# Side-chain swaps in a nanobody against a LytTR family regulator

The target is a LytTR family transcriptional regulator from Chitinophagaceae, possibly a single domain of it.

Target sequence: MIEYVENLKKHTRILVQKGIETLALKLEDVVLFYTQNRVVFVLDKEDHRYIYNKSLSELEEELDPHEFFRVNRQYILHIDAIKSFKPYERGKLQIRLNVENNSHTIVVSQHTAPVFKKWICTA

Starting nanobody, numbered sequentially along the chain: QVQLQESGGGLVQAGGSLRLSCAVSGITSGIDIMYWYRQAPGKQRELVAIITRGGFIVYADSAKGRFTISRDNTKNTVYLQMDNLKPEDTAVYYCNALRDGDDYWGQGTQVTVSS

Computed backbone of the complex, before any changes:
Amino acid sequence: MIEYVENLKKHTRILVQKGIETLALKLEDVVLFYTQNRVVFVLDKEDHRYIYNKSLSELEEELDPHEFFRVNRQYILHIDAIKSFKPYERGKLQIRLNVENNSHTIVVSQHTAPVFKKWICTA
Amino acid sequence: QVQLQESGGGLVQAGGSLRLSCAVSGITSGIDIMYWYRQAPGKQRELVAIITRGGFIVYADSAKGRFTISRDNTKNTVYLQMDNLKPEDTAVYYCNALRDGDDYWGQGTQVTVSS
């Protein structure tokens, strides 16, 4: 039996797919994770897209909660990827990403918004 | 149907400890955010602690250093370990779950701390 001493939330890299290749992507280079058509994608700071073979829920449990936050069912964001946020509809927030080519519309629900704001201030 | 069931309350001497549990049933995708609240007689309900699926934790000032929130490996049970209890901690404790923007509440469990 392999003894486990360190927690999993100290990962520095994740394995992702680009075509037939597997590569170790540094978590510091990740902008966000998202689902589309039941596939989990990873976007890096250079606008490269990769496939990740686990669910966002599984990924959320493995990531450092001080660096990443699950803003809704579709998105997990790195703290440094968030440029600003503004009120959107009744109590929701719309997030503006710190990237040049943003095609993602990211909304934080009314009930999640308070926890998100606390996370931003303490991460 | 999502249902929350608190347990672990009771009578304890000041300085003692209790561990509250919140068992969540009727879910298939899990709970996004779990909260503990409490309400003392004649007072407004107040937040005690928050834990997200990813393990981000927030404590109210009254709970810091004495209470510890955690989630079970199964992800269907949340705990509140309460140490060094004081008479002012006497309240009904409620768990609350957020899933897809919907709130779910337990019935509450009574905690009574005698001096």

All structures and changes in binding here are computed predictions, not measurements.

## Trial 1: G30S + L98V

The nanobody's Gly30, in CDR1, has no lasting contact with the target, while its Leu98, in CDR3, rests against target His111. What happens with serine and valine in their places?

Prediction: Computed binding goes up, and this design becomes the parent. Ser30 also makes no steady contact, Val98 keeps the contact with His111, and the pose shifts so that nanobody Ile33 reaches target Thr112. That closer fit may explain the gain, but neither swap can be credited alone.

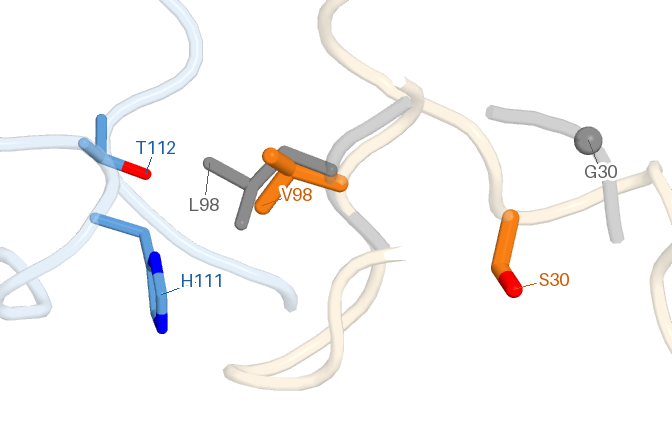
G30S + L98V near target His111 and Thr112, with old side chains in gray, new ones in orange and target residues in blue. Only one of the repeated predictions is pictured each time, with dashes for its possible hydrogen bonds; the text counts only contacts that most of the models share.

## Trial 2: D32K

Asp32, in the nanobody's CDR1, has no regular partner on the target. What does reversing its charge do?

Prediction: The variant is expected to be a much weaker binder, with no reliable pose, so the parent stays. Direct contacts do not explain this; the aspartate may support the loop's shape or a favorable local charge.

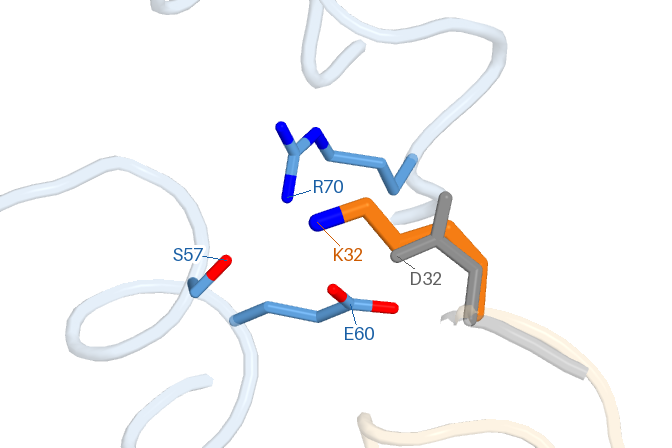
D32K overlaid on the parent's pose, with target Ser57, Glu60 and Arg70.

## Trial 3: G55D

Gly55, in CDR2, only grazes Pro65 in a target loop. How does aspartate fare here?

Prediction: Computed binding goes down, the pose becomes uncertain, and Gly55 is retained. Glycine can adopt backbone angles that other residues find costly, which this turn may require.

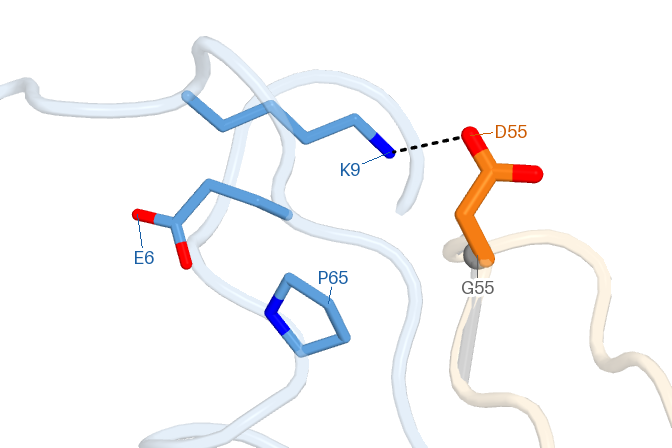
G55D with target Glu6, Lys9 and Pro65.

## Trial 4: I33Y

The nanobody's Ile33 lies against Thr112 and Val115 on a target helix. What comes of a larger, aromatic side chain?

Prediction: A large predicted loss follows, and the swap is dropped. No dependable pose emerges, possibly because the rigid ring is too bulky for a space that isoleucine fits.

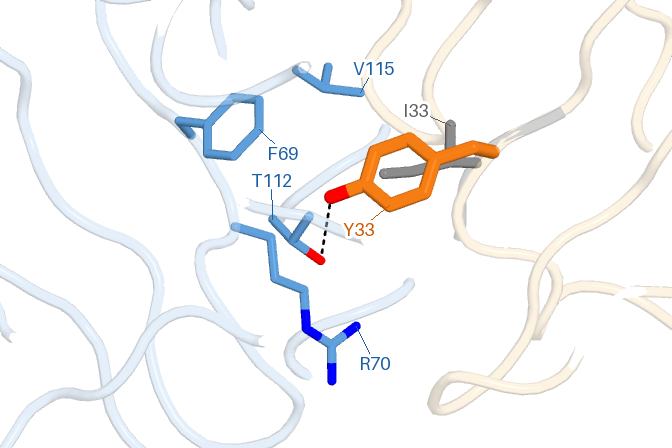
I33Y with target Phe69, Arg70, Thr112 and Val115.

## Trial 5: G54D

Gly54, in CDR2, hydrogen-bonds through its backbone to target Lys9 and Glu60. What if it becomes aspartate?

Prediction: The design is predicted to bind far worse and cannot be placed with confidence, so the parent stands. With the backbone so close to the target, there may be no room for a side chain, and an acid beside Glu60 could add repulsion.

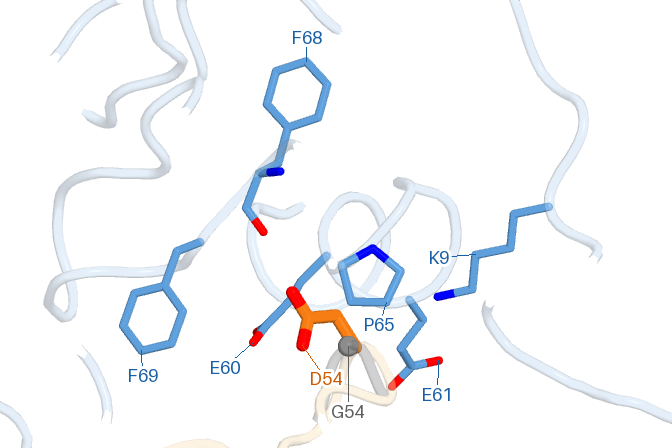
G54D overlaid on the parent's pose, with target residues including Lys9, Glu60 and Glu61.

## Trial 6: G101R

The backbone of Gly101, in CDR3, forms a hydrogen bond with target His111. What is the effect of arginine here?

Prediction: Computed binding is about the same, and the swap is not carried forward. The hydrogen bond disappears, and Arg101 sits near the similarly charged target Lys92. The contacts do not show why this costs so little, though the bond may simply be dispensable.

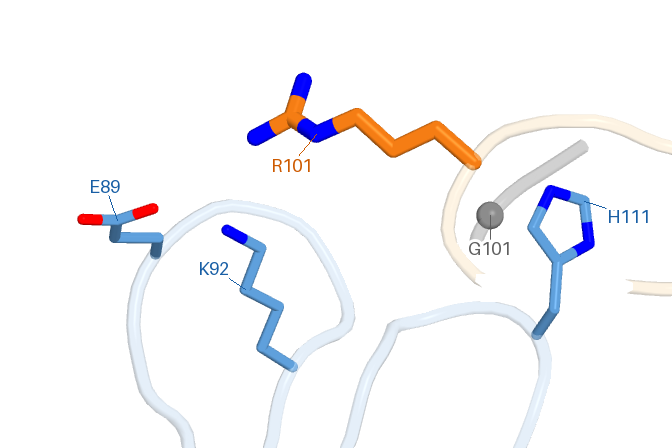
G101R with target Glu89, Lys92 and His111.

## Trial 7: I33S

What if the nanobody's Ile33, in contact with target Thr112 and Val115, shrinks to a polar serine?

Prediction: Computed binding falls sharply, no clear pose is found, and Ile33 stays. Serine offers little nonpolar surface to Val115. Taken with the tyrosine result, this suggests a need for a medium-sized hydrophobic side chain.

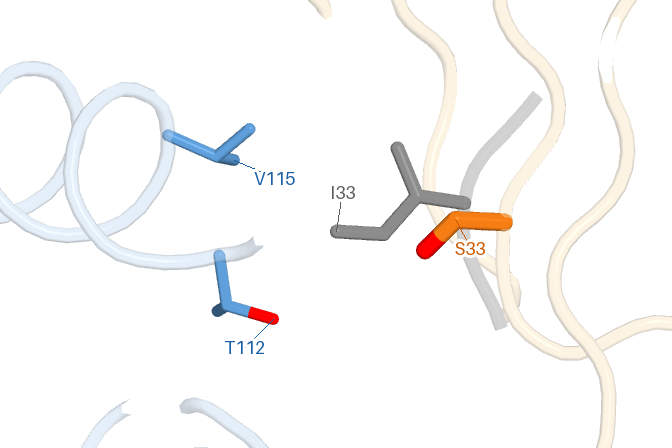
I33S with target Thr112 and Val115.

## Trial 8: G54A

Alanine adds just a methyl group to the nanobody's Gly54, whose backbone bonds to target Lys9 and Glu60. How does the design respond?

Prediction: It is expected to be a far weaker binder, its placement is unreliable, and it is set aside. Since alanine is uncharged, the likelier problem at this position is crowding or a backbone shape that needs glycine.

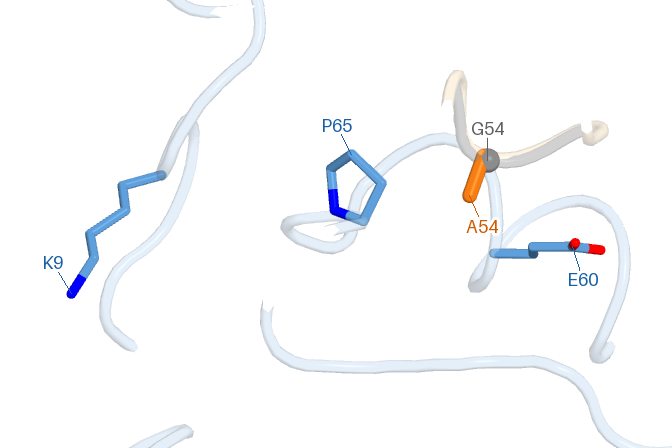
G54A with target Lys9, Glu60 and Pro65.

## Trial 9: T52Q

Thr52, in CDR2, makes only light contact with target Phe69 and Val115. What does the longer glutamine do?

Prediction: The predicted loss is large, with no trustworthy pose, and the parent is unchanged. Such slight contacts explain little. Threonine may brace the CDR2 turn, or glutamine may be too long for the gap.

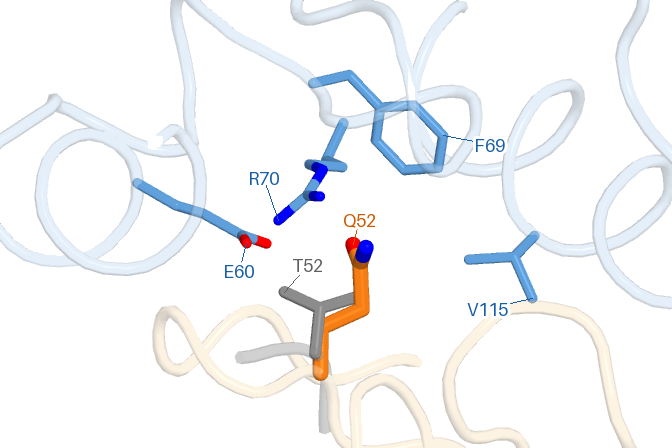
T52Q with target Glu60, Phe69, Arg70 and Val115.

## Trial 10: D32K + G54D

The nanobody's Asp32 has no steady target contact, and its Gly54 bonds through the backbone to target Lys9 and Glu60. What happens when these swaps, which together preserve net charge, are combined?

Prediction: The pair is predicted to bind much worse and is discarded. Its pose is unresolved, as with each swap alone, so neither appears to compensate for the other.

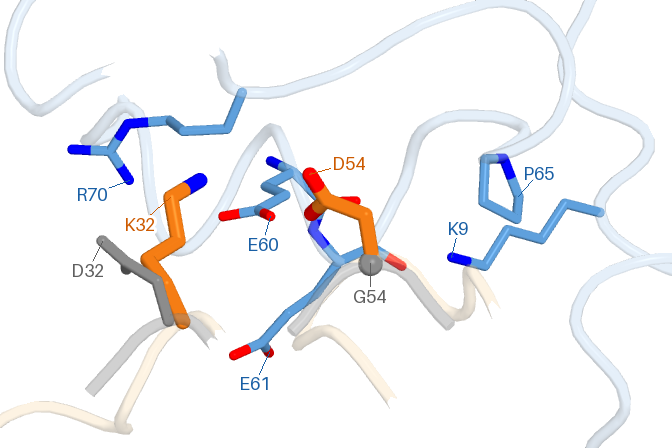
D32K + G54D overlaid on the parent's pose, with target residues including Lys9, Glu60 and Arg70.

## Trial 11: G55P

What if the nanobody's Gly55, which just brushes target Pro65, is replaced by proline?

Prediction: Computed binding drops steeply, leaving no convincing pose, and the glycine remains. Proline restricts the backbone more than aspartate does, so its larger predicted loss fits the idea that this turn depends on glycine's freedom.

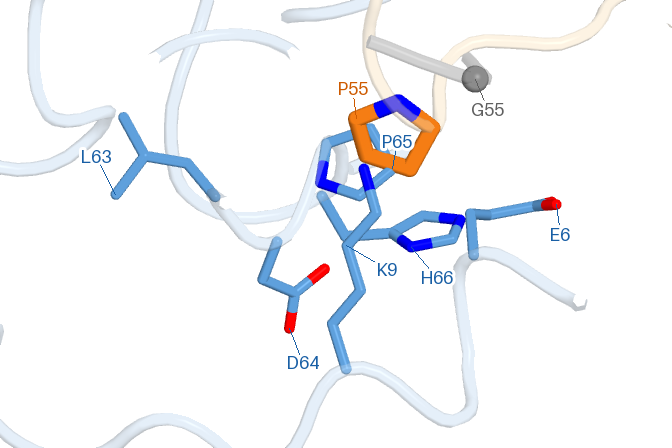
G55P overlaid on the parent's pose, with target residues including Leu63, Asp64, Pro65 and His66.

## Trial 12: R53K

Arg53, in CDR2, lies along target Ser57, Glu60 and Glu61, forming a salt bridge with Glu61. How does lysine, also positive, compare?

Prediction: Lysine is expected to give a much weaker binder, without a settled pose, and is not adopted. Charge alone seems insufficient. Arginine's longer reach and flat guanidinium group, which can donate several hydrogen bonds, probably suit this acidic helix better.

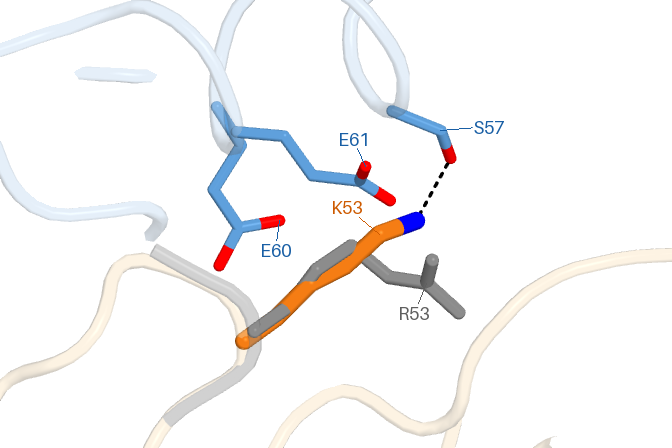
R53K with target Ser57, Glu60 and Glu61.

## Trial 13: G54R

The backbone of nanobody Gly54 bonds to target Lys9 and Glu60. What follows if arginine brings a positive charge here?

Prediction: The result is a large predicted loss and an uncertain pose, so the parent is kept. Acidic, neutral and basic replacements all fare badly, pointing to space or backbone geometry rather than charge.

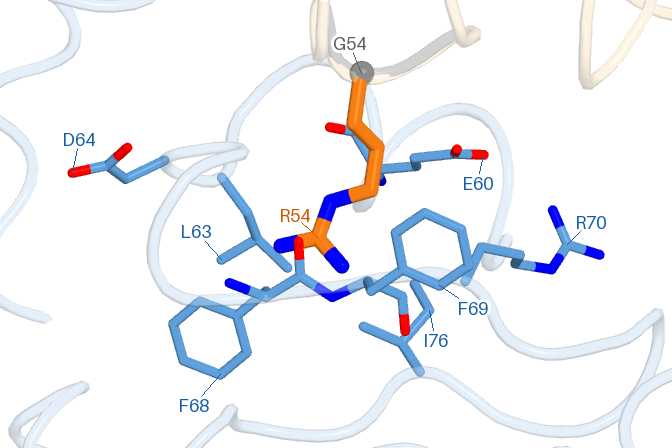
G54R overlaid on the parent's pose, with target residues including Glu60, Asp64, Phe69 and Arg70.

## Trial 14: V58Y

Val58, at the end of CDR2, touches Lys118 on a target helix. What does tyrosine do in this spot?

Prediction: Computed binding goes up greatly, making this the new parent. Tyr58 both lies against Lys118 and hydrogen-bonds to it, a pairing that probably suits lysine's nonpolar stem and polar tip.

Other changes may contribute. Nanobody Tyr35 gains contact with target Pro114 and a hydrogen bond to the backbone of Val115, while nanobody Asp103 meets target His111. The nanobody's Asn73 loses its hold on target Glu61, and its Gly101 no longer bonds to His111.

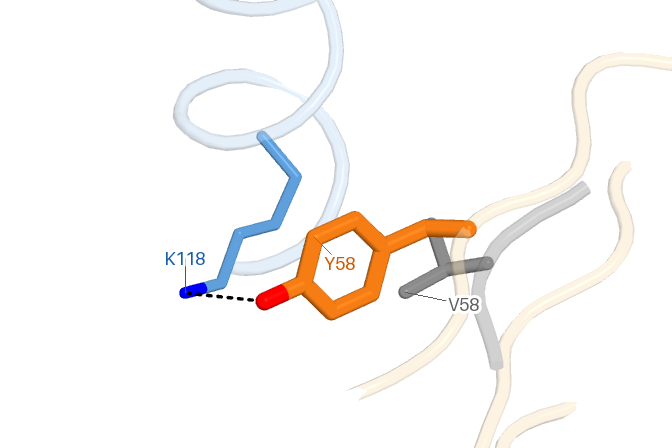
V58Y with target Lys118.

## Trial 15: D103S

Asp103, in CDR3, rests against target His111 and hydrogen-bonds to it. What is the effect of a smaller, neutral serine?

Prediction: The variant is predicted to bind better and takes over as the parent. Ser103 still touches His111 but lacks the hydrogen bond, so the contacts do not account for the gain. One possibility is that serine costs less to pull away from water than a charged aspartate.

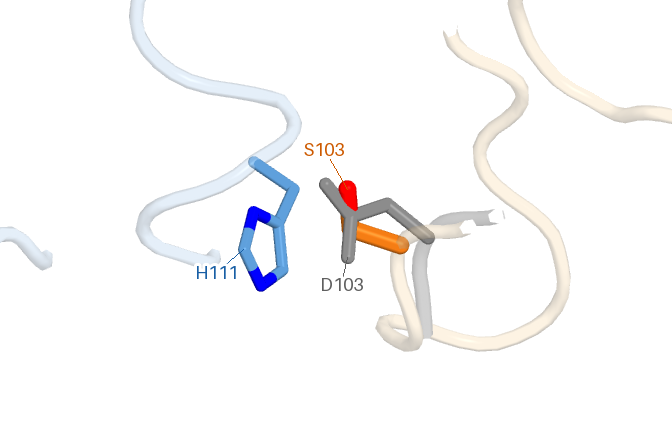
D103S with target His111.

## Trial 16: G54S + S103R

In the parent, Gly54 makes a backbone hydrogen bond to target Glu60, and Ser103 sits against target His111. How do serine and arginine fare in their places?

Prediction: Computed binding goes far down, no firm pose remains, and neither swap is kept. The earlier results at Gly54 make G54S a plausible cause, but the effect of S103R cannot be separated from it.

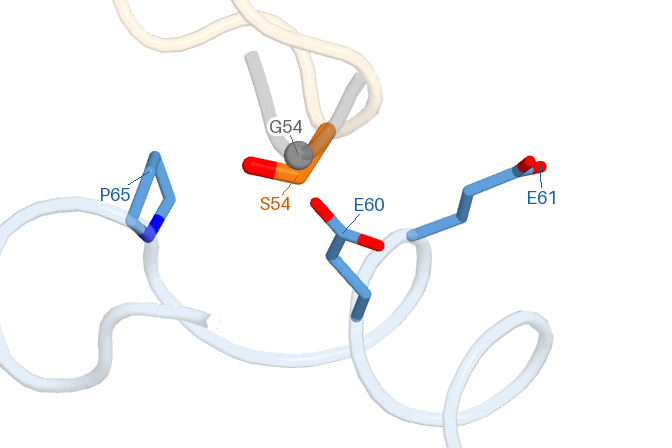
G54S overlaid on the parent's pose, with target Glu60, Glu61 and Pro65.

## Trial 17: R53L

The nanobody's Arg53 now lies against target Glu60 and forms a salt bridge with it, while sitting near the positive target Arg70. What happens with uncharged leucine?

Prediction: The design is expected to be a far weaker binder, with a doubtful pose, so Arg53 stays. Leucine cannot make the salt bridge, which likely outweighs any relief from repulsion by Arg70. Alongside the lysine result, this suggests that both arginine's charge and its shape matter.

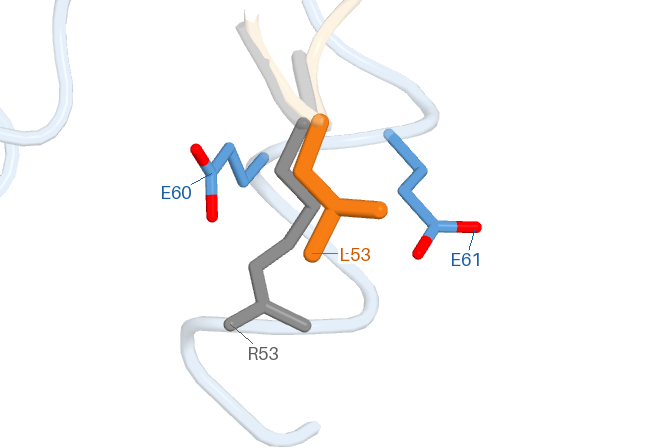
R53L overlaid on the parent's pose, with target Glu60 and Glu61.

## Trial 18: F56V

Phe56, in CDR2, nestles against Val115, Lys118 and Trp119 on a target helix. What if valine takes its place?

Prediction: A large predicted loss results, the pose is no longer reliable, and the parent stands. Valine is hydrophobic too, but is probably too short to cover the surface that the aromatic ring spans.

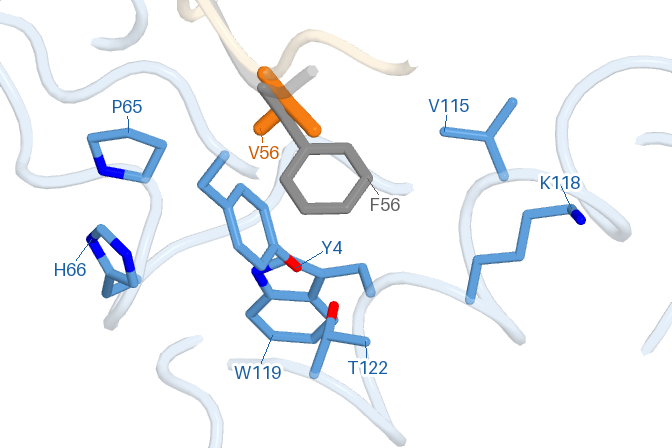
F56V with target residues including His66, Val115, Lys118 and Trp119.

## The best design

The best design comes from trial 15 and carries G30S + V58Y + L98V + D103S. It is predicted to bind far better than the starting nanobody, and its interface is modelled with confidence.

Final sequence: QVQLQESGGGLVQAGGSLRLSCAVSGITSSIDIMYWYRQAPGKQRELVAIITRGGFIYYADSAKGRFTISRDNTKNTVYLQMDNLKPEDTAVYYCNAVRDGDSYWGQGTQVTVSS

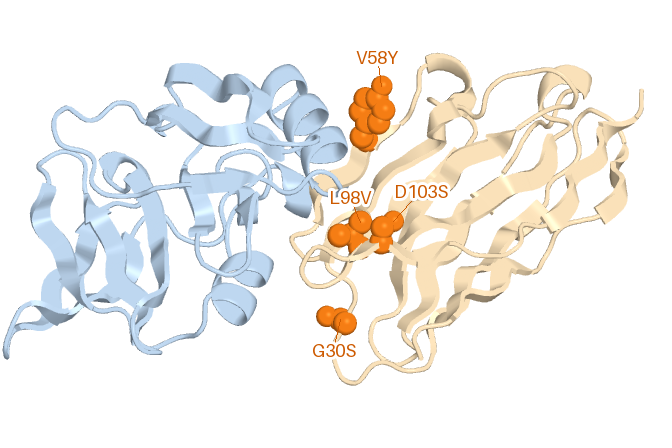
The whole final complex, with the target in pale blue, the nanobody in pale orange and side chains that differ from the start as orange spheres.

## What this target wants from a binder

The predictions favor hydrophobic cover for the target helix running through Thr112, Val115, Lys118 and Trp119. The nanobody supplies it with the medium-sized Ile33 and the aromatic Phe56, joined by Ile50 and Tyr35, neither of which is varied here. Tyr58, with a ring and a hydroxyl for target Lys118, brings the largest predicted gain.

At the target's acidic patch around Glu60, the predictions favor arginine at nanobody position 53, within a CDR2 turn that keeps Thr52, Gly54 and Gly55. Beside target His111, they favor neutral serine over aspartate at nanobody position 103. Val98 also sits there, though it is tested only together with Ser30. Nanobody Asp100 touches target Arg73 but is untested, while position 101 tolerates arginine without predicted benefit.

In the nanobody, the predictions argue against adding side chains at Gly54 or Gly55, lengthening Thr52, or replacing Arg53, even with lysine. They also disfavor a bulky or small polar residue at Ile33, a smaller one at Phe56, and charge reversal at Asp32, even though that residue makes no steady contact with the target.